A minibinder against a DUF4252 domain-containing protein from Cetobacterium

The binder covers a surface of this DUF4252 domain-containing protein made up of one face of a helix, the neighbouring strands and a loop bearing a tyrosine and a lysine. Nonpolar side chains lie there among amides and charged groups.

Target sequence: MKKILLFLFSLTLSASLLANSDNYNFPKLKEKMEKDGYKLEYVKKDEGFNFKKGDSHVEVTDYKTYAKLNDAIANSINLLEEKGFKLVTQECDFGNGILVFTNPSIKDYAFVLSANYKKNIMLNTGGSPKDVEFSVKTLQETLKPVKK

Starting binder, 64 residues: MKLLKERLKTKEEALEFLRKNRGKIDPEIYKNAMEYVEKMSDEDFSKNKYISLALQGMFPYEKQ

The predicted pose of the binder on its target:
């Protein structure tokens, strides 16, 4: 079970990642995540970052273009469903898409796939519903406004 | 705002969806989405049933 979840994280599309730290108030984000028990596992300044807390984790990727982001979203949904995840919630907000998945074979676990179509970034986060709720809220709170 | 969860089965359906909703879509996102679908062959579009969910996630949402 847990090996399948780690495998899903490794299947995230790799893309040229610019400005992920520019998209977030990263010092505040890091502080909040670490206070909740997450550890920063990866930063590539213009590409993305990853936090992990036991079986919970967060990955943010800057895909640069709409086409790469849209492909990544579609492929991620396909892989999640191949692994038995079921889409349970779909919402859109201000150019953001939020998709919530659960898996009948994995208790107390939610996976969230979120996209910001103006910044061309994708959020992947999985873990207990409480951990996922925390990480989504924290990333939303530290996301910089879209420049005009 | 709730998006339609229905699969857009063909490239033509996706283009029509975008045109019908143009007034609700941020102009830059609309332009990029139209280019994305127009560049895609019918065969490539039909291979991934989840392209329509990704496209529908771009609906502009009025600020609360």
């Amino acid at each position: 079970m847990k090996k399948i979840l780690l495998f899903l994280f490794s299947l995230t599309l790799s893309a040229s990642l610019l400005a992920n730290s520019d998209n977030y108030n990263f010092p505040k984000l890091k502080e909040k995540m670490e206070k909740d028990g997450y550890k920063l596992e990866y930063v590539k300044k213009d590409e993305g970052f990853n936090f992990k807390k036991g079986d919970s984790h967060v990955e943010v990727t800057d895909y640069k273009t709409y086409a790469k982001l849209n492909d990544a979203i579609a492929n991620s949904i396909n892989l999640l469903e191949e692994k038995g995840f079921k889409l349970v919630t779909q919402e859109c907000d201000f150019g953001n898409g939020i998709l919530v998945f659960t898996n009948p074979s994995i208790k107390d676990y939610a996976f969230v796939l979120s996209a910001n179509y103006k910044k061309n970034i994708m959020l992947n986060t999985g873990g207990s519903p409480k951990d996922v709720e925390f990480s989504v809220k924290t990333l939303q709170e530290t996301l910089k406004p879209v420049k005009k | 705002m709730k998006l339609l969860k229905e699969r857009l089965k063909t490239k033509e359906e996706a283009l029509e969806f975008l045109r019908k909703n143009r007034g609700k879509i941020d102009p830059e996102i609309y332009k990029n989405a139209m280019e994305y679908v127009e560049k895609m062959s019918d065969e490539d579009f039909s291979k991934n049933k989840y392209i329509s969910l990704a496209l529908q996630g771009m609906f502009p949402y009025e600020k609360q």

All structures and binding outcomes here are computed predictions, not laboratory measurements.

At the start, binder Y36 and Y50 lie against the target helix, binder M58 touches target Y66 and Y117, and binder D26 forms a salt bridge with target K118. Each design makes its swaps in the binder, working from the best design so far.

1. The sequence containing L to F at position 3, Y to A at position 36 and L to I at position 55 is predicted to bind more loosely. It finds no reliable pose. Alanine removes the ring that lay against target Y66 and A67 and the hydrogen bonds to target N70 and D71, a plausible cost, though the three swaps cannot be separated.

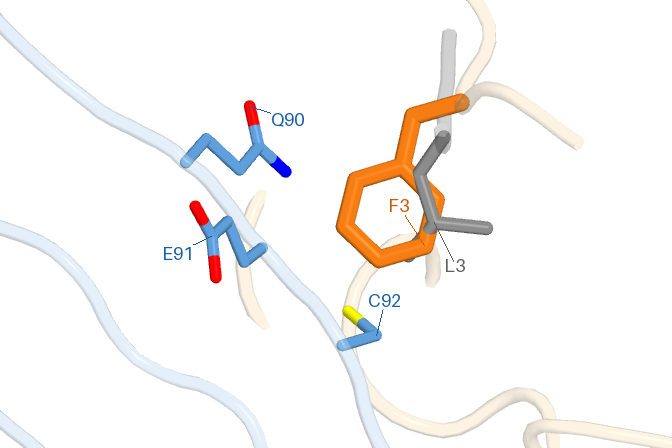
L to F at position 3, laid onto the earlier pose near target Q90, E91 and C92, with the old side chain gray, the new one orange and target residues blue. In every panel, a dashed line is a polar contact in that particular model; a bond that most other predictions lack is treated as absent in the text.

2. With I to T at position 29, A to V at position 33 and K to I at position 63, the binder is expected to bind worse. Its placement becomes uncertain. Threonine adds polarity where isoleucine met target Y117 and K118, and valine may crowd target Y66, but neither is tested alone. Binder K63 had no lasting contact.

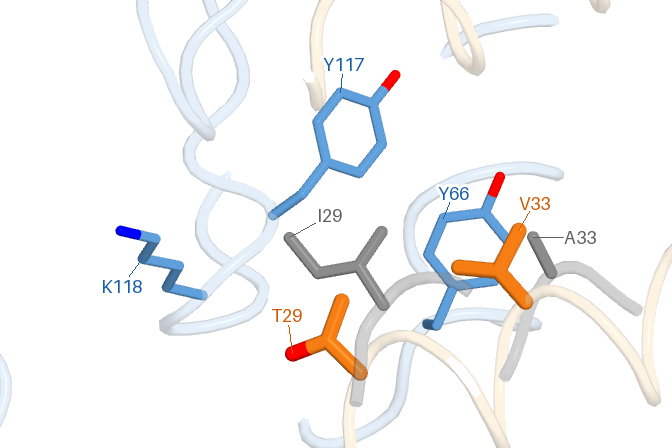
I to T at position 29 and A to V at position 33, with target Y66, Y117 and K118.

3. As for Y to K at position 50, the modelled binder ends up binding about as well as before. Lysine keeps the contacts with target A74, I77 and N78 and replaces a hydrogen bond to target E81 with a salt bridge. Its long chain and charged tip apparently stand in for the ring and hydroxyl.

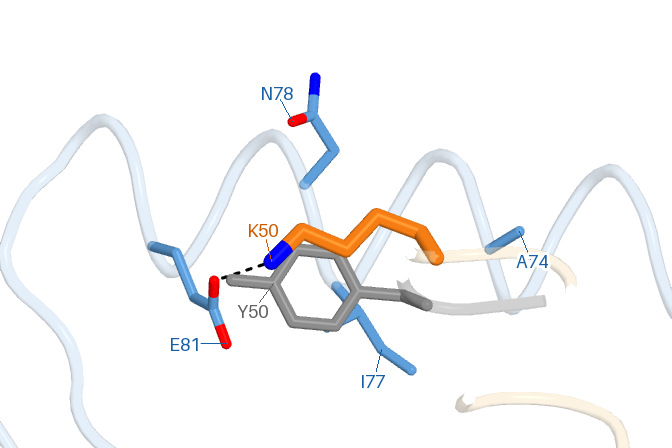
Y to K at position 50, with target A74, I77, N78 and E81.

4. For E to D at position 62, the computed result is parity with the best design so far. Neither acid holds a steady contact with the target, so shortening the chain probably matters little. A new contact between binder L53 and target L87 brings no evident benefit.

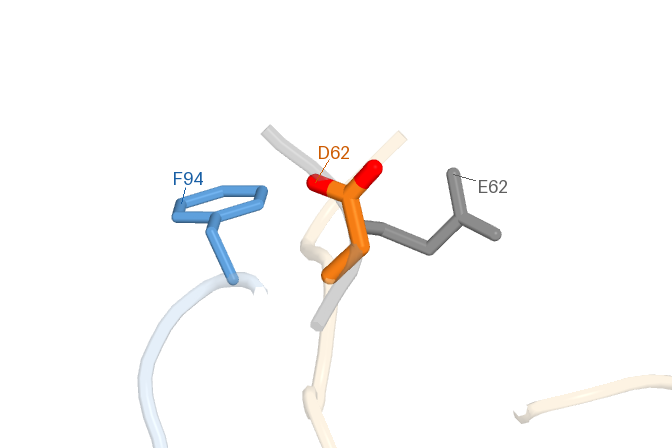
E to D at position 62, with target F94.

5. The swap of N to L at position 32 seems neutral for predicted binding. Both side chains rest on target Y66, suggesting that this spot accepts amide and hydrocarbon alike. Binder I29 loses touch with target K118. The starting sequence remains the best design so far.

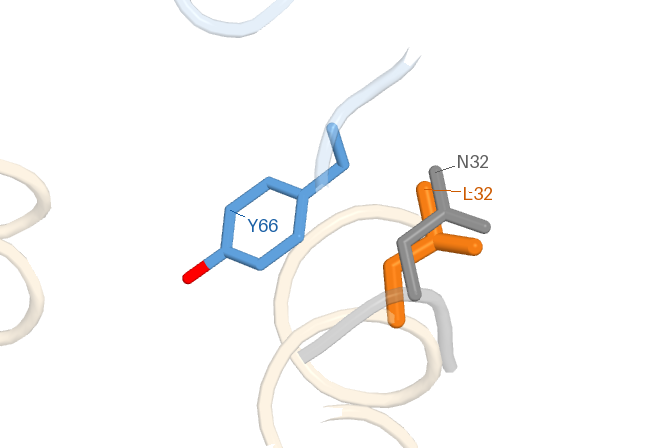
N to L at position 32, with target Y66.

6. The sequence containing Y to P at position 61 is predicted to bind far more tightly, and the swap is kept. Tyrosine lay against target D93 and F94, whereas proline only grazes target Q90, and binder Y36 loses its packing against target D71. These contacts do not explain the gain. Proline restricts the backbone and may steady the binder's loop in a favorable shape.

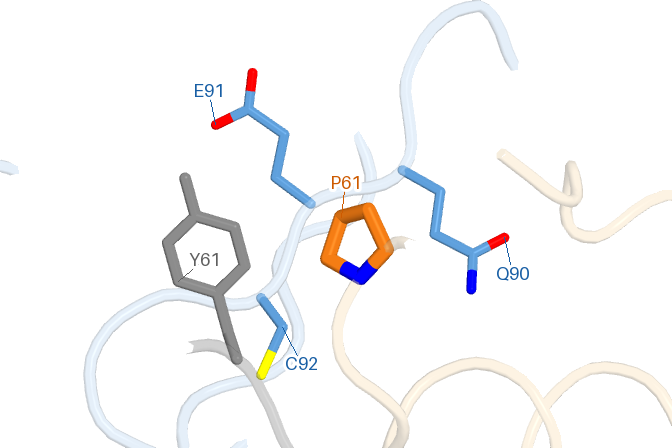
Y to P at position 61, with the old binder laid onto the new pose near target Q90, E91 and C92.

7. If L to T at position 53 is made, the binder is expected to bind worse, so leucine stays. Both residues meet target I77, but threonine is smaller, more polar and less suited to a helix, any of which might account for the loss. A new contact between binder M1 and target V88 does not make up for it.

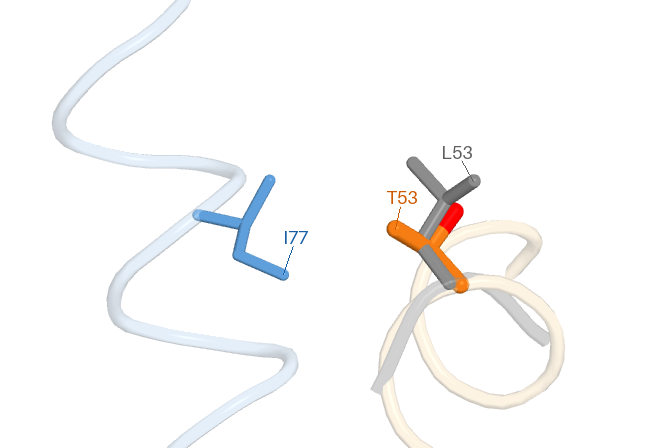
L to T at position 53, with target I77.

8. As for G to A at position 57, the modelled binder ends up binding better, and alanine is carried forward. Glycine only brushed target Q90, G97 and Y117, while the added methyl reaches target L99. It probably fills a small nonpolar space and may also stabilize the binder's helix.

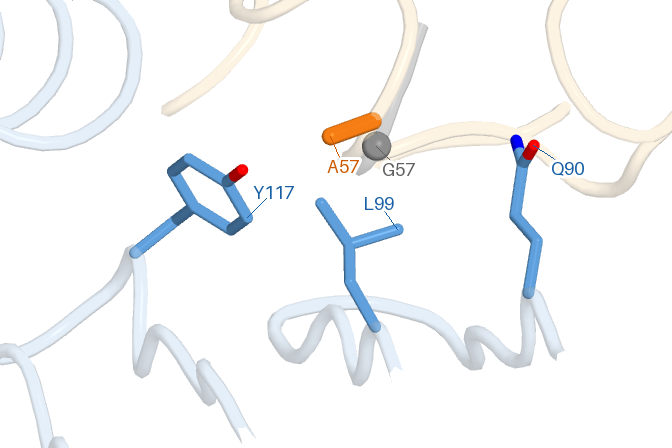
G to A at position 57, with target Q90, L99 and Y117.

9. For L to A at position 3, K to M at position 24 and A to R at position 33, the computed result is a large loss. No dependable pose emerges. Alanine shortens a side chain that covered target L87 and V88, and arginine may be too bulky beside target Y66, while binder K24 hardly reached target F94. The share of each swap is unknown.

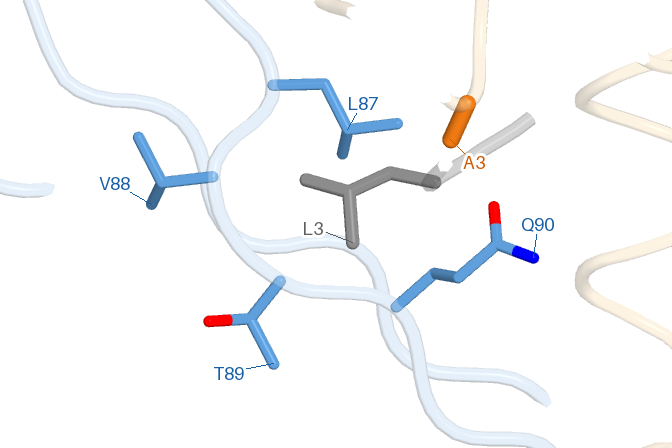
L to A at position 3, with target L87, V88, T89 and Q90.

10. The swap of Y to D at position 50 seems to hurt predicted binding. Aspartate still meets target A74, I77 and N78, but sets a negative charge near target E81. Since tyrosine and lysine both pair with that acid and fare alike, repulsion is a likely cause. Binder L3 also loses contact with target L87.

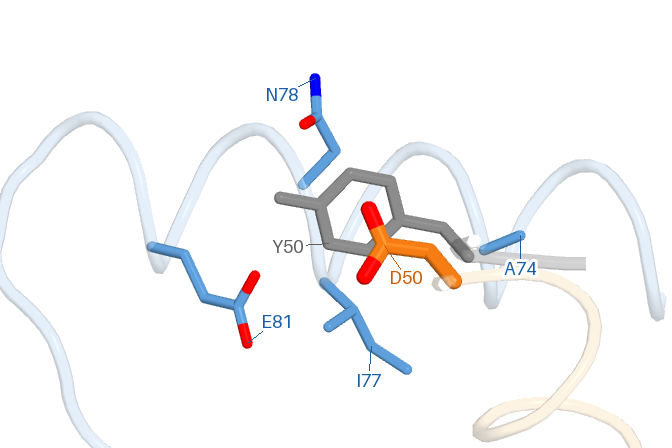
Y to D at position 50, with target A74, I77, N78 and E81.

11. The sequence containing K to R at position 5, I to V at position 29 and L to T at position 53 is predicted to bind more tightly, and all three swaps are kept. Arginine reaches target Q90, where lysine had no steady partner. Valine retains target Y117 and K118, and threonine sits against target I77. Binder M1 settles onto target I77 and E81, with a backbone hydrogen bond to the latter, while binder L3 leaves target L87 and V88. Because the threonine swap alone hurt in design 7, the gain probably comes from the other swaps or from the combination.

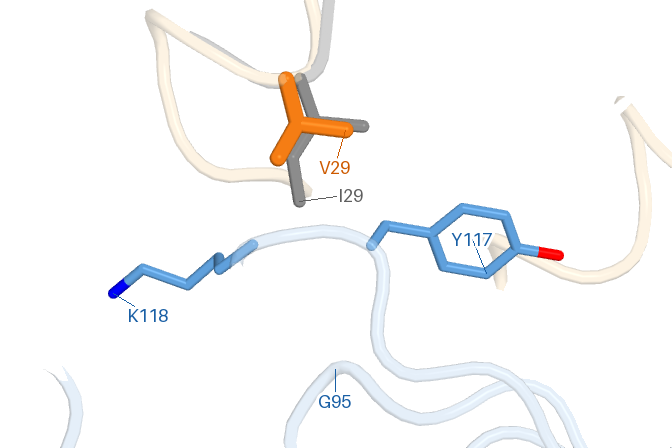
I to V at position 29, with target G95, Y117 and K118.

12. If N to D at position 48 is made, the binder is expected to bind worse. Asparagine skimmed target A74, N75 and N78, whereas aspartate holds no contact, and binder M1 lets go of target I77 and E81. An added negative charge may be unwelcome near a helix bearing target D71 and E81, although no direct repulsion appears.

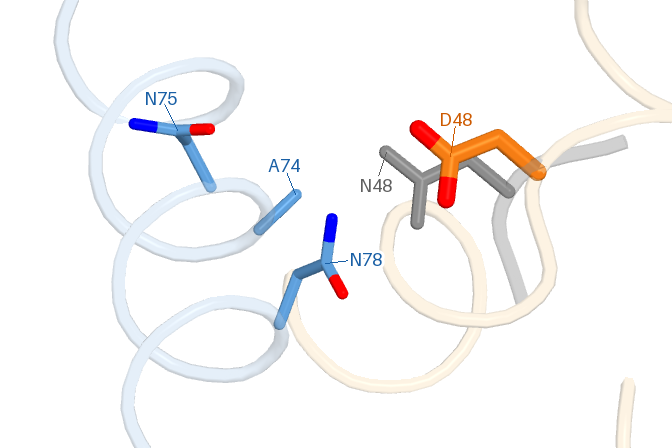
N to D at position 48, with target A74, N75 and N78.

13. As for M to W at position 1, the modelled binder ends up binding worse. Methionine touched target I77, E81, K86, L87 and F101, of which tryptophan keeps only L87. Binder L4 and R5 also lose contacts along the target strand. A flexible chain seems to fit between helix and strand better than a broad, rigid ring.

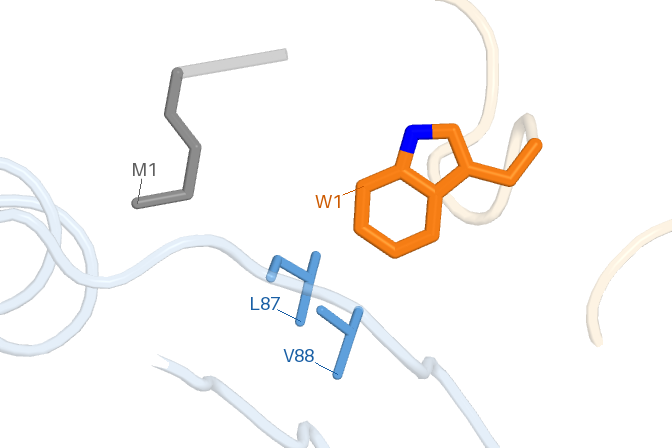
M to W at position 1, with the old binder laid onto the new pose near target L87 and V88.

14. For N to Y at position 48, Y to D at position 50 and P to R at position 61, the computed result is a large loss. The new tyrosine finds no steady partner, aspartate again faces target E81, and binder M1 loses target I77 and E81. Arginine touches target Q90 as proline did, but lacks its rigidity. Repulsion and a looser loop may add together, though the design isolates neither.

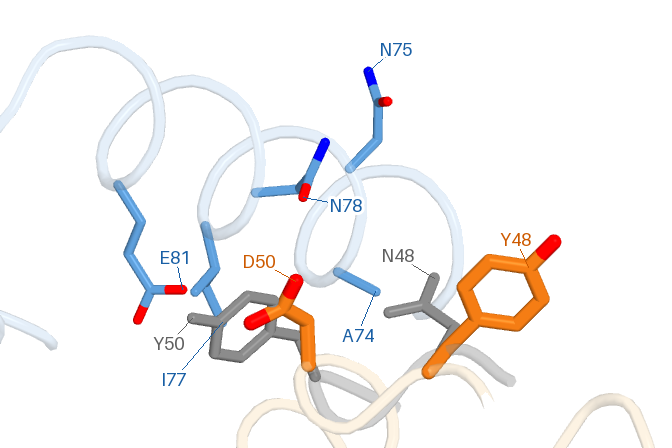
Y to D at position 50 and N to Y at position 48, with target A74, N75, I77, N78 and E81.

15. Together, A to L at position 54, L to H at position 55 and P to F at position 60 seem to hurt predicted binding greatly. The binder can no longer be placed with confidence. The old residues lay against target I73, Y66 and C92, respectively. Crowding by leucine, the polarity of histidine or the loss of proline's constraint could each contribute.

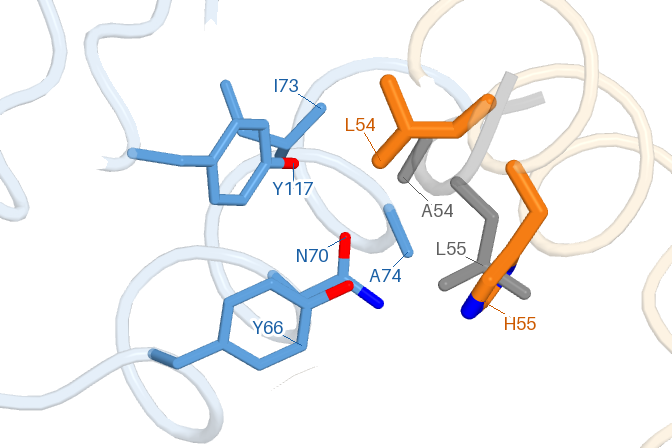
A to L at position 54 and L to H at position 55, with target Y66, N70, I73, A74 and Y117.

16. The sequence containing A to K at position 57 is predicted to bind more loosely. In the best design so far, alanine touches the target strands only lightly. Lysine presses against target G97, L99 and L113 and forms a hydrogen bond to the G97 backbone, while binder M1 loses target I77 and E81. Placing a charge among leucines may cost more than the new contacts return.

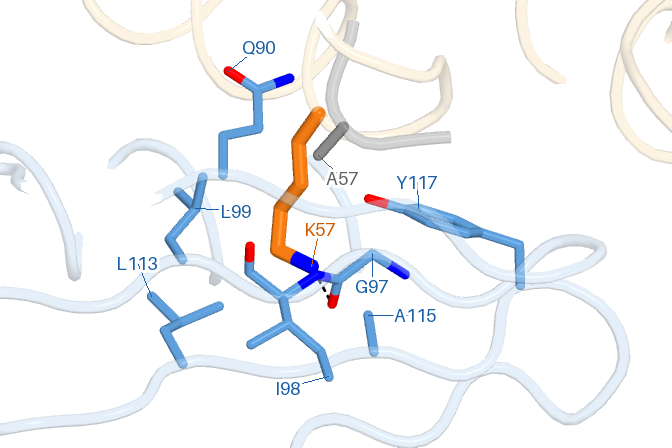
A to K at position 57, with target Q90, G97, L99, L113 and Y117.

Design 11 is the best overall, with a confidently modelled interface and predicted binding far better than at the start. It carries K to R at position 5, I to V at position 29, L to T at position 53, G to A at position 57 and Y to P at position 61.

Final binder: MKLLRERLKTKEEALEFLRKNRGKIDPEVYKNAMEYVEKMSDEDFSKNKYISTALQAMFPPEKQ

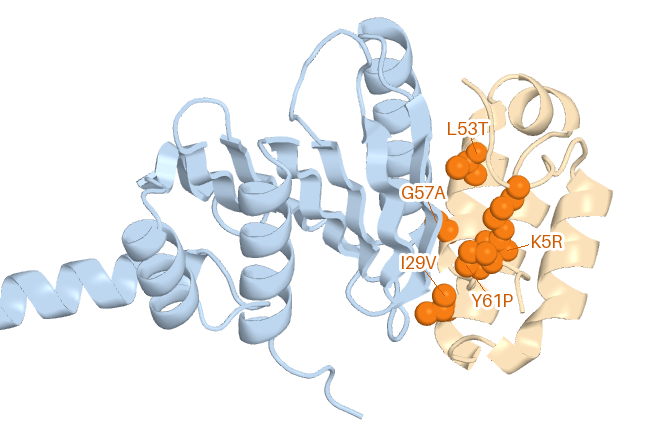
The whole final complex, with the target pale blue, the binder pale orange and side chains that differ from the start as orange spheres.

Along the target helix, the predictions favor side chains that combine packing with a polar partner. Binder Y36 forms hydrogen bonds to target N70 and D71, and binder position 50 takes tyrosine or lysine opposite target E81. Around target Y66, Y117 and K118, the modelled interface rests on binder V29, A33, L55 and M58 and the salt bridge from binder D26, although none is tested alone. Binder position 32 accepts asparagine or leucine.

Toward the target strands, the predictions favor a binder with proline at position 61, alanine at position 57 and flexible methionine at position 1, with its L4 and R5 adding contacts. They disfavor aspartate at binder positions 48 and 50, tryptophan at position 1 and lysine at position 57. Larger residues at binder positions 33 and 54 also look risky, though that evidence comes only from combined swaps.